# Mutating a nanobody against an ENTH domain-containing protein

The target is an ENTH domain-containing protein from Bacillaceae, possibly a single domain of it.

Target sequence: METASVLTNLERKIITIIQHHNKRGRSTSLRELKMRLSHEESKIQSTIEDLIKREWIKIHENEWTVVKKLF

Starting nanobody (each chain is numbered sequentially): QVQLQESGGGLVQAGGSLRLSCAASGQTSSIDSSGWFRQAPGKEREFVALINWDRGNTYYADSVQGRFTISRDNAETTVYLQMNSLKPEDTAVYYCAAGRVIVSARPEDYDYWGQGTQVTVSS

Co-folded model of the target and the binder:
Amino acid sequence: METASVLTNLERKIITIIQHHNKRGRSTSLRELKMRLSHEESKIQSTIEDLIKREWIKIHENEWTVVKKLF
Amino acid sequence: QVQLQESGGGLVQAGGSLRLSCAASGQTSSIDSSGWFRQAPGKEREFVALINWDRGNTYYADSVQGRFTISRDNAETTVYLQMNSLKPEDTAVYYCAAGRVIVSARPEDYDYWGQGTQVTVSS
């Protein structure tokens, strides 16, 4: 299994945002990620897909949910 | 502009199977992913499954993992949902959705929607 040390800065930021929302029972929208991360939508989406494949996040109850917490 | 048409819904006994189809027409080059959502009376629309058109990657809701399979015919613009081991809890209107989204379970991220097809699972 991967540890957090192998994550890029973008990957860490995405997981951090999702984890905070998960703790508060809030949704994470693609629009919010686009506004906060200053990356192209296609890059954000492909990064999310990669994080799902690497089991850092998953789809659960209509939401992206962190599997491996950073904090 | 994309039009989506679902078919294959119906009444089935618990433990049975159904196969839903979603035919896409129009400007289908604007589709990166297709998905299925479902809505039971009094509930919000729930994510079921999605498939990337080019990569072929698939994603499933926890409640259907291992029982449902989403697929796409590479030669056609039709997406399928094979539903096995059906339970009464699977009873809902099933909607096909599509758009430029790559991986999302949020209905708001999908641009195109079908009219829905009813699936009823009796005990």
């Amino acid at each position: 299994m991967e540890t957090a040390s192998v994550l890029t800065n973008l990957e860490r930021k995405i997981i951090t945002i999702i984890q905070h929302h998960n703790k508060r029972g809030r949704s994470t929208s693609l629009r919010e990620l686009k506004m906060r991360l200053s990356h192209e939508e296609s890059k954000i989406q492909s990064t999310i897909e990669d994080l799902i494949k690497r089991e850092w996040i998953k789809i659960h109850e209509n939401e992206w949910t962190v599997v491996k917490k950073l904090f | 502009q994309v039009q989506l048409q679902e078919s294959g819904g119906g009444l089935v006994q618990a433990g049975g199977s159904l196969r839903l189809s979603c035919a896409a027409s129009g400007q289908t080059s604007s589709i990166d992913s297709s998905g299925w959502f479902r809505q039971a009376p009094g509930k919000e629309r729930e994510f079921v499954a999605l498939i990337n058109w080019d990569r072929g990657n698939t994603y499933y809701a926890d409640s259907v993992q291992g029982r449902f399979t989403i697929s796409r015919d590479n030669a056609e613009t039709t997406v399928y949902l094979q539903m096995n081991s059906l339970k009464p809890e699977d009873t809902a209107v099933y909607y096909c959705a599509a758009g430029r989204v790559i991986v999302s379970a949020r209905p708001e991220d999908y641009d195109y929607w079908g009219q829905g097809t009813q699936v009823t699972v009796s005990s």

All structures and binding outcomes here come from computational prediction, not from experiment.

## 1. V103I

Val103, in the nanobody's CDR3, rests against the target's helical residues Ile48, Glu49 and Ile52, and its backbone hydrogen-bonds to the target's Trp64. V103I lengthens it by one carbon.

The mutant ranks lower than the starting design, and the model cannot place it on the target with confidence. The site may have little room to spare, though no reliable contacts are available to confirm this.

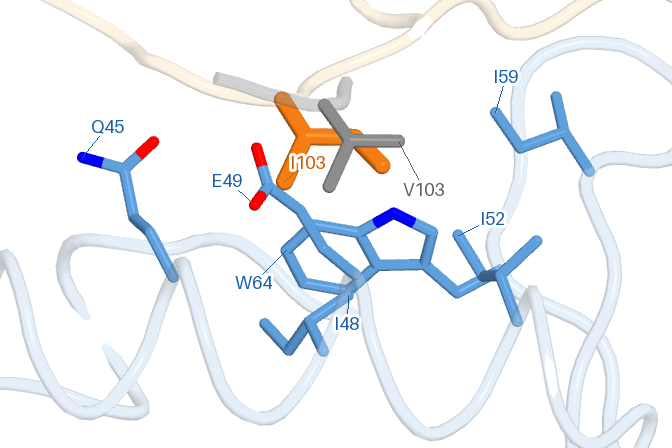
V103I near the target's Ile48, Glu49, Ile52 and Trp64, with the old side chain in gray, the new one in orange and target residues in blue. In every panel, a dashed line is a polar contact in that particular model; the description keeps to bonds found in a majority of the models.

## 2. Y59W

Tyr59, in CDR2, hydrogen-bonds to the target's Glu49 and lies against Glu49, Ile52 and Ile59. Y59W substitutes a larger ring system that lacks the hydroxyl.

This mutant underperforms in silico and yields no dependable binding geometry. Tryptophan may be too bulky for this stretch of the target.

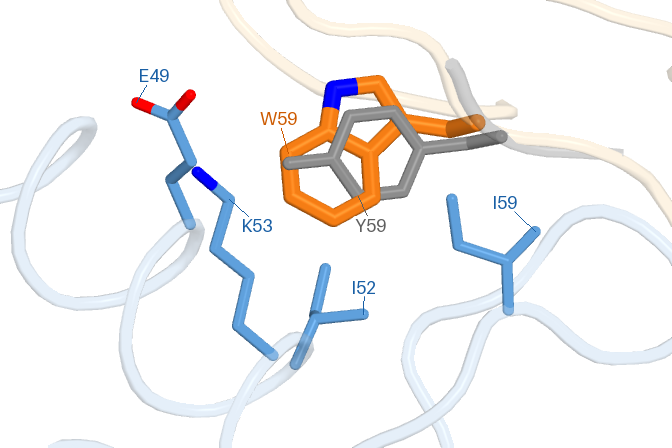
Y59W beside the target's Glu49, Ile52, Lys53 and Ile59.

## 3. R55H

Arg55, also in CDR2, leans on the target's Glu49 and forms a salt bridge with it. R55H puts a shorter, mostly uncharged ring in its place.

The predicted loss is large, and the nanobody's placement becomes uncertain. Histidine plausibly gives up the charge pairing while keeping bulk that is harder to move aside than a flexible arginine.

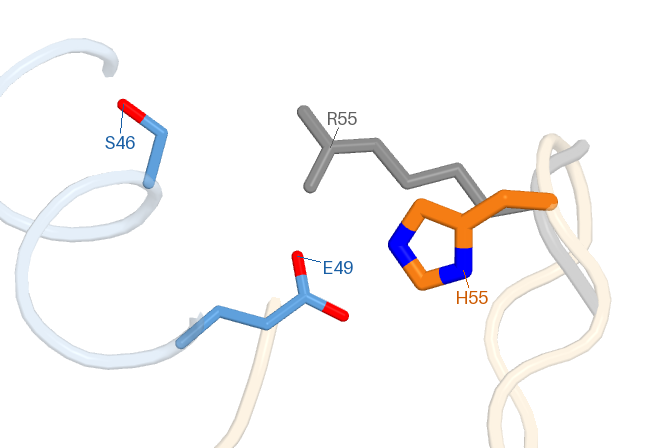
R55H, overlaid on the earlier design's pose, with the target's Ser46 and Glu49.

## 4. Y59E

Y59E replaces the nanobody's Tyr59, which touches the target's Glu49, Ile52 and Ile59, with an acidic residue.

The mutation is predicted to be severely damaging, leaving no trustworthy model of the complex. A carboxylate here would probably be repelled by Glu49 and make a poor partner for the two isoleucines.

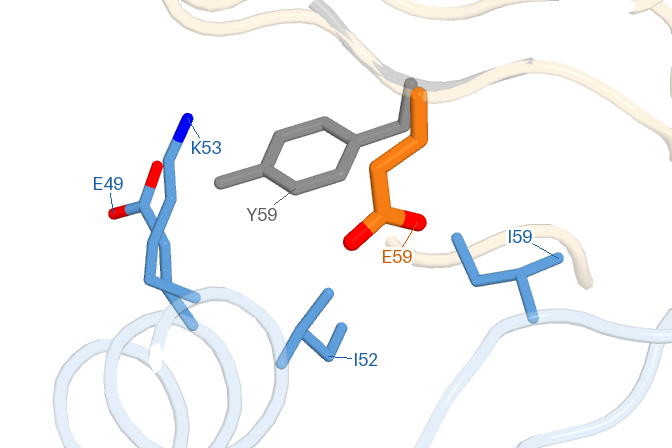
Y59E, superimposed on the earlier design's pose, near the target's Glu49, Ile52 and Ile59.

## 5. R55S

R55S shrinks the nanobody's Arg55, the salt-bridge partner of the target's Glu49, to a small, neutral, polar residue.

The mutant outperforms the starting design in silico and becomes the best design so far. Ser55 only grazes Glu49, but the nanobody's Asn52 now hydrogen-bonds to that glutamate. Removing bulk may let Asn52 reach it, which histidine might not allow. An exposed salt bridge competes with water and can be worth less than it appears.

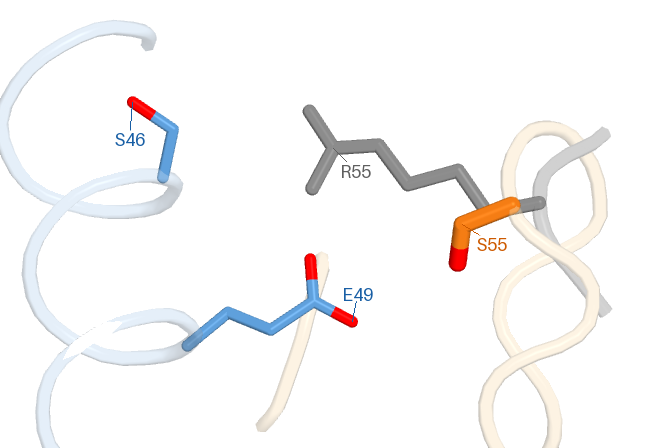
R55S next to the target's Ser46 and Glu49.

## 6. S33G

Ser33, in CDR1, has no consistent contact with the target. S33G removes its side chain.

The mutant ranks far below the best design so far, and its position on the target is unresolved. Interface contacts do not explain this. Serine may help hold the nanobody's loops in shape, whereas glycine allows more backbone motion.

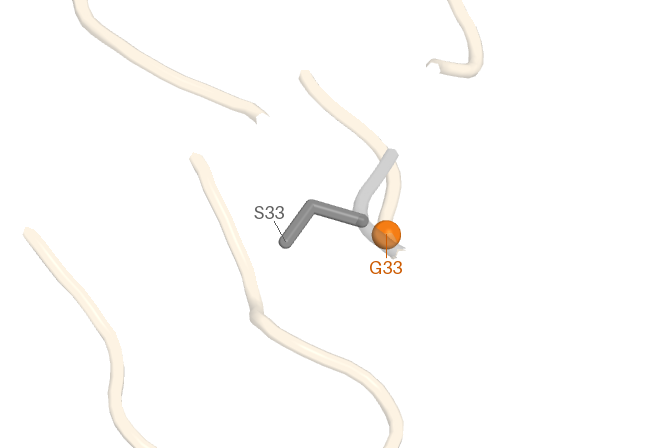
S33G, overlaid on the earlier design's pose, with no target residue close enough to draw.

## 7. A105V

Ala105, in CDR3, sits against Asn62 in a target loop. A105V adds two methyl groups.

The change is computed to be unfavorable. Val105 touches more of the target (Ile59, Asn62 and Glu63), and the nanobody's Asp62, Val101 and Arg106 pick up packing against the target's His60, Leu30 and Ser27, respectively. However, two backbone hydrogen bonds disappear: nanobody Arg45 to target Asn62, and nanobody Val103 to target Trp64. The larger side chain probably wedges these segments apart, at a cost the added packing does not repay.

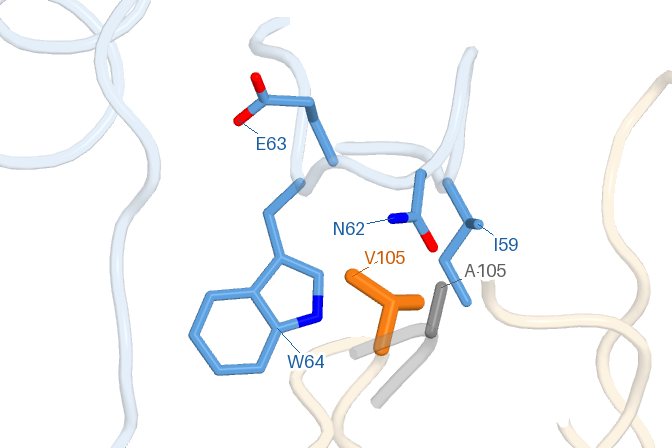
A105V among the target's Ile59, Asn62, Glu63 and Trp64.

## 8. D54S

Asp54, in CDR2, makes no lasting contact with the target. D54S removes its negative charge.

The result is a predicted gain, so D54S joins R55S in the best design so far. Ser54 also stays clear of the target, and the contacts offer no explanation. Possibly a neutral residue eases long-range repulsion from the target's Glu49, or suits the loop's shape better.

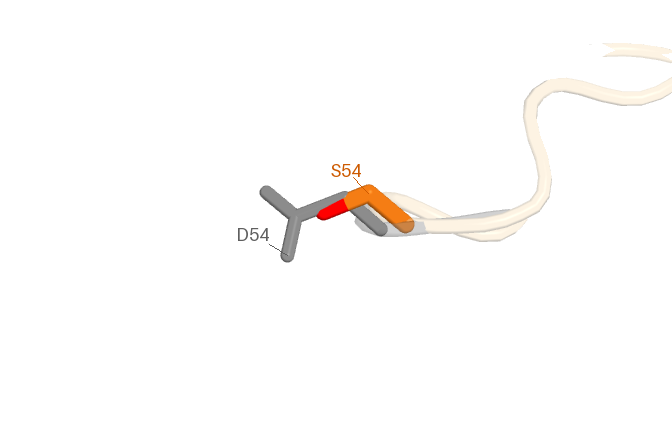
D54S, with no target residue near enough to be shown.

## 9. S104A

Ser104, in CDR3, only brushes the target's Trp64. S104A deletes its hydroxyl.

The mutation is predicted to be tolerated, ranking about level with the best design so far, and is not carried forward. Ala104 touches Trp64 just as lightly, while the neighboring Ala105 gains contact with the target's Ile59. The hydroxyl seems to contribute little.

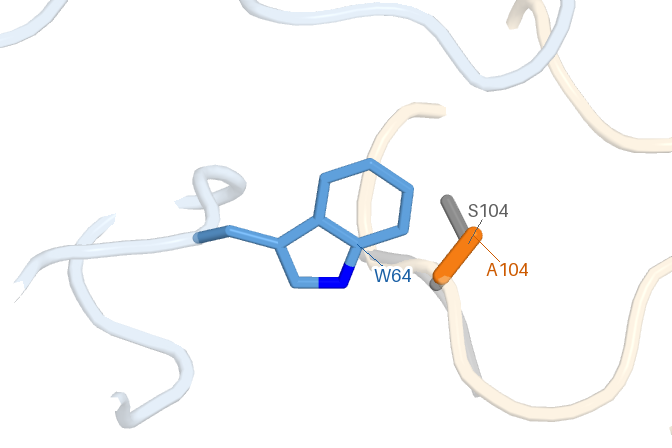
S104A beside the target's Trp64.

## 10. Y59I

The nanobody's Tyr59 still hydrogen-bonds to the target's Glu49 and covers Glu49, Ile52 and Ile59. Y59I exchanges the ring for a compact, branched hydrocarbon.

The mutant ranks far higher, making R55S/D54S/Y59I the best design so far. The new isoleucine packs only against the target's Ile52, which the nanobody's Val103 no longer touches. Nearby, the nanobody's Asn57 settles against Glu49, and its framework Asp62 gains a salt bridge to the target's Lys58 and a backbone-to-backbone hydrogen bond with the target's Ile59.

A smaller nonpolar residue likely lets the framework approach the target's strand while keeping a hydrophobic contact with the helix. That reading also fits the predicted losses with bulky tryptophan and charged glutamate.

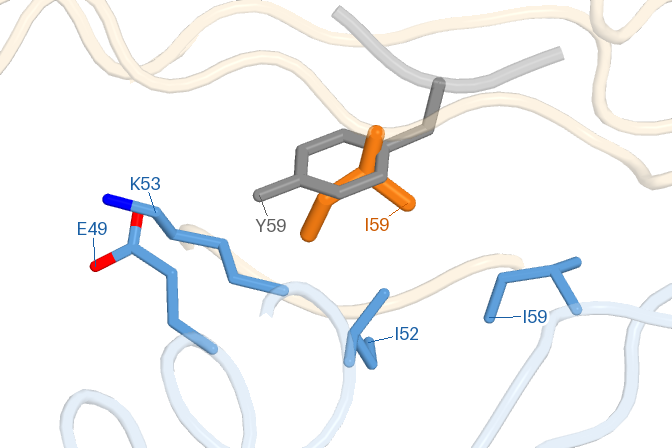
Y59I with the target's Glu49, Ile52, Lys53 and Ile59.

## 11. V103W

The nanobody's Val103 now lies against the target's Gln45, Ile48 and Glu49 and retains its backbone hydrogen bond to Trp64. V103W introduces a large aromatic side chain.

This is computed to be strongly unfavorable. Trp103 keeps Gln45 and Glu49 but loses Ile48 and the bond to Trp64. Hydrogen bonds from the nanobody's Asn52 to Glu49 and from its Ile102 backbone to Gln45 also vanish. Packing appears between the two chains' Ile59 residues and between nanobody Asp62 and target Lys58, suggesting that the nanobody shifts to accommodate the ring.

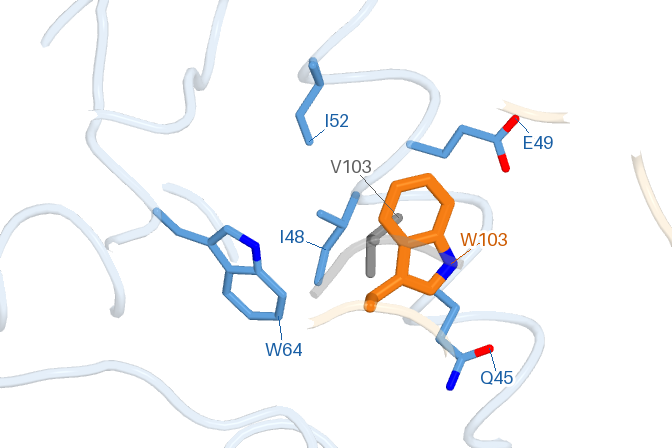
V103W against the target's Gln45, Ile48, Glu49 and Trp64.

## 12. A105Q

In the best design so far, Ala105 contacts the target's Ile59 and Asn62. A105Q supplies a longer, polar side chain.

The mutant underperforms in silico. Gln105 extends its contacts to the target's Glu63 and Trp64, hydrogen-bonding to the latter, and the nanobody's Val103 gains a backbone bond to the target's Gln45 while leaving Glu49. As with valine here, the backbone bonds from nanobody Arg45 to target Asn62 and from Val103 to Trp64 are lost. Two chemically different residues break the same bonds, which points to size as the problem.

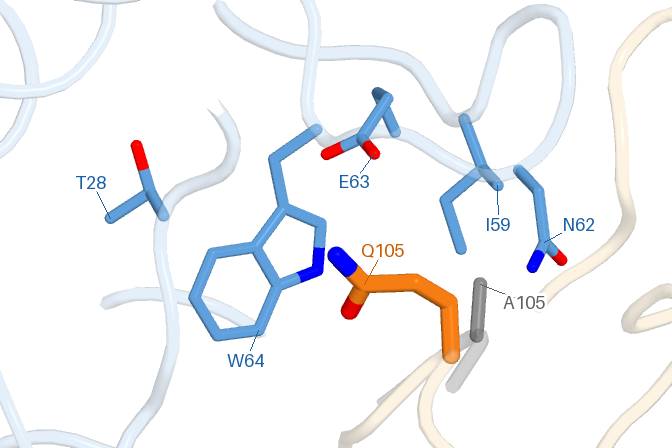
A105Q near the target's Ile59, Asn62, Glu63 and Trp64.

## 13. V103I

V103I is now made in the R55S/D54S/Y59I background, where Val103 touches the target's Gln45, Ile48 and Glu49 and bonds to Trp64 through its backbone.

A large predicted loss follows. Ile103 touches the same three helical residues, but the bond to Trp64 is gone, as is the one from the nanobody's Asn52 to Glu49. Even one extra carbon seems enough to push CDR3 out of position.

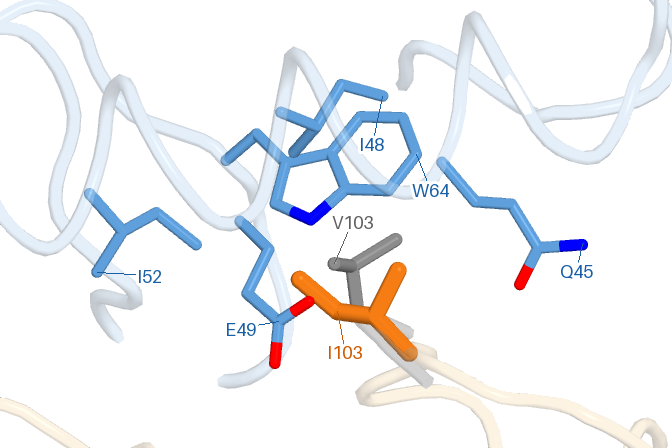
V103I with the target's Gln45, Ile48, Glu49 and Trp64.

## 14. V103L

V103L moves the side-chain branch one carbon farther from the backbone at the same CDR3 site, where valine meets the target's Gln45, Ile48, Glu49 and Trp64.

The mutant ranks much lower than the best design so far. Leu103 packs against all four residues but loses the backbone bond to Trp64, and the nanobody's Asn52 and Ile102 lose their hydrogen bonds to Glu49 and Gln45. Since leucine, isoleucine and tryptophan all rank lower, the space probably suits nothing larger than valine.

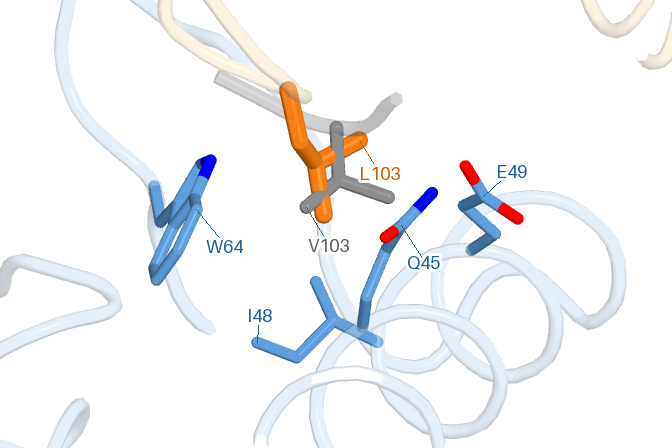
V103L among the target's Gln45, Ile48, Glu49 and Trp64.

## 15. P107G

Pro107, in CDR3, makes only glancing contact with the target's Asn62. P107G trades a rigid residue for a flexible one.

The ranking is essentially unchanged, and proline stays. Gly107 has no steady contact with the target, so the proline's light touch and stiffness both appear dispensable in the model.

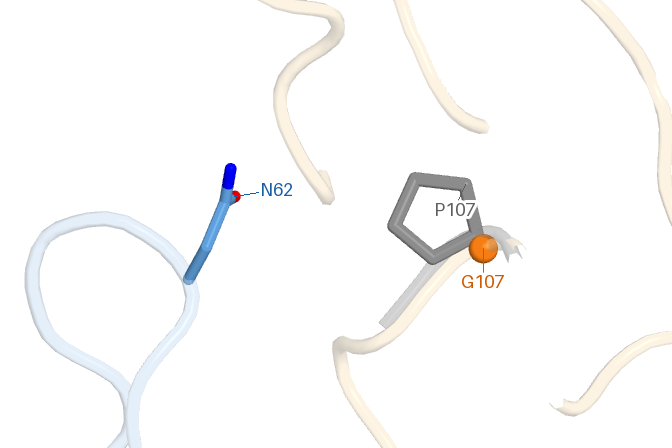
P107G near the target's Asn62.

## 16. I59V

The nanobody's Ile59 rests on the target's Ile52. I59V shortens it by one carbon.

The mutation is predicted to be damaging. Val59 touches both Ile52 and Ile59 of the target, while the nanobody's Val103 swaps its backbone hydrogen bond to Trp64 for one to Gln45. Valine may be a little too small, letting the nanobody settle differently and drawing CDR3 away from Trp64.

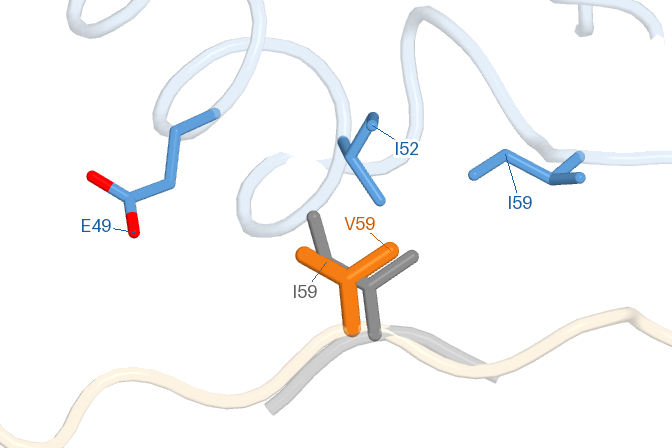
I59V beside the target's Glu49, Ile52 and Ile59.

## 17. I102Q

Ile102, in CDR3, lies against the target's Gln45 and hydrogen-bonds to it through the backbone. I102Q makes the side chain polar and removes its branch next to the backbone.

The mutant ranks lower. Gln102 keeps both interactions, but the nanobody's Asn52 loses its bond to the target's Glu49, and Val103 again bonds to Gln45 instead of Trp64. Isoleucine may matter chiefly by restraining the loop.

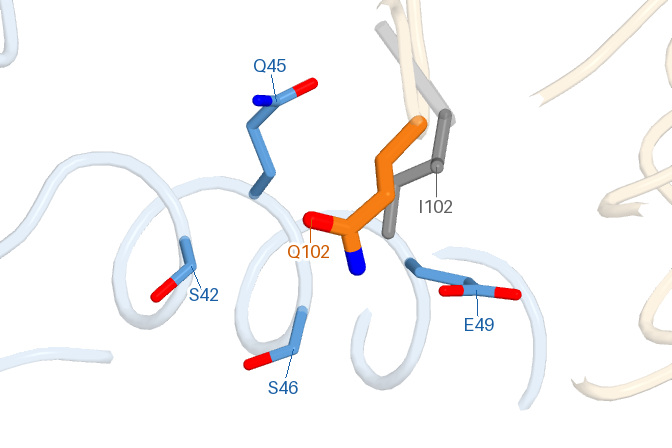
I102Q with the target's Ser42, Gln45, Ser46 and Glu49.

## 18. S55G

Ser55, in CDR2, lightly touches the target's Glu49. S55G removes the side chain altogether.

The change is computed to be neutral, and serine is retained. Gly55 makes no consistent target contact, while the nanobody's Ile59 and Val103 add packing against the target's Ile59 and Trp64, respectively. This suggests that the predicted benefit of R55S comes from losing arginine rather than from serine's hydroxyl.

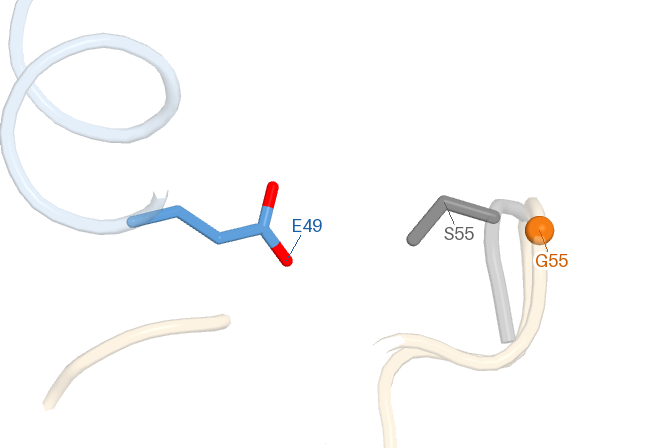
S55G next to the target's Glu49.

## What the target wants from a binder

The best design overall is R55S/D54S/Y59I, which ranks far above the starting nanobody and has a confidently predicted interface.

Final sequence: QVQLQESGGGLVQAGGSLRLSCAASGQTSSIDSSGWFRQAPGKEREFVALINWSSGNTIYADSVQGRFTISRDNAETTVYLQMNSLKPEDTAVYYCAAGRVIVSARPEDYDYWGQGTQVTVSS

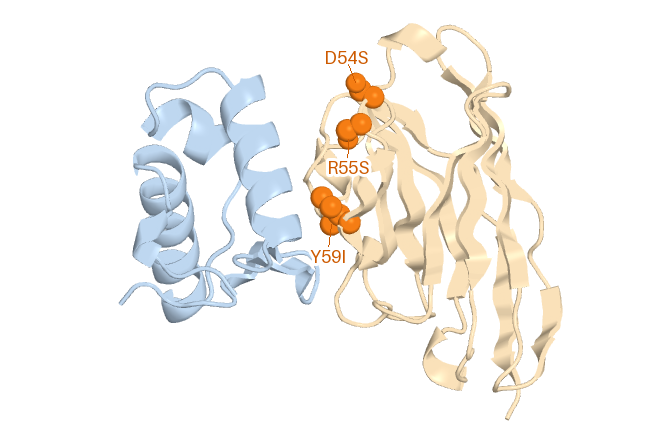
The final complex, with the target in pale blue, the nanobody in pale orange and the side chains that differ from the start as orange spheres.

Along the target's helix, the predictions favor compact nonpolar side chains: valine at nanobody position 103 against Gln45, Ile48 and Glu49, isoleucine at 102 against Gln45, and isoleucine at 59 against Ile52. The target's Glu49 is served by neutral hydrogen bonds from the nanobody's Asn52 and Asn57, with serine or glycine at 55 and serine at 54. The nanobody's Val101 adds contact with the target's Leu30.

At the target's strands and the loop between them, the predictions favor a close approach. The nanobody's Asp62 engages the target's Lys58, Ile59 and His60, its Arg45 and Phe47 make backbone hydrogen bonds with the target's Asn62, and Phe47 and a small Ala105 lie against the target's Ile59. The bond from Val103's backbone to the target's Trp64 appears especially important, since every lower-ranking mutant with a confident placement lacks it.

On the nanobody, the predictions argue against enlarging 103 or 105, using an aromatic, glutamate or valine at 59, and placing histidine at 55, glutamine at 102 or glycine at 33. Alanine at 104 and glycine at 107 are predicted to be tolerated. Overall, the predictions favor side chains sized to preserve the backbone hydrogen bonds over those that simply touch more of the target.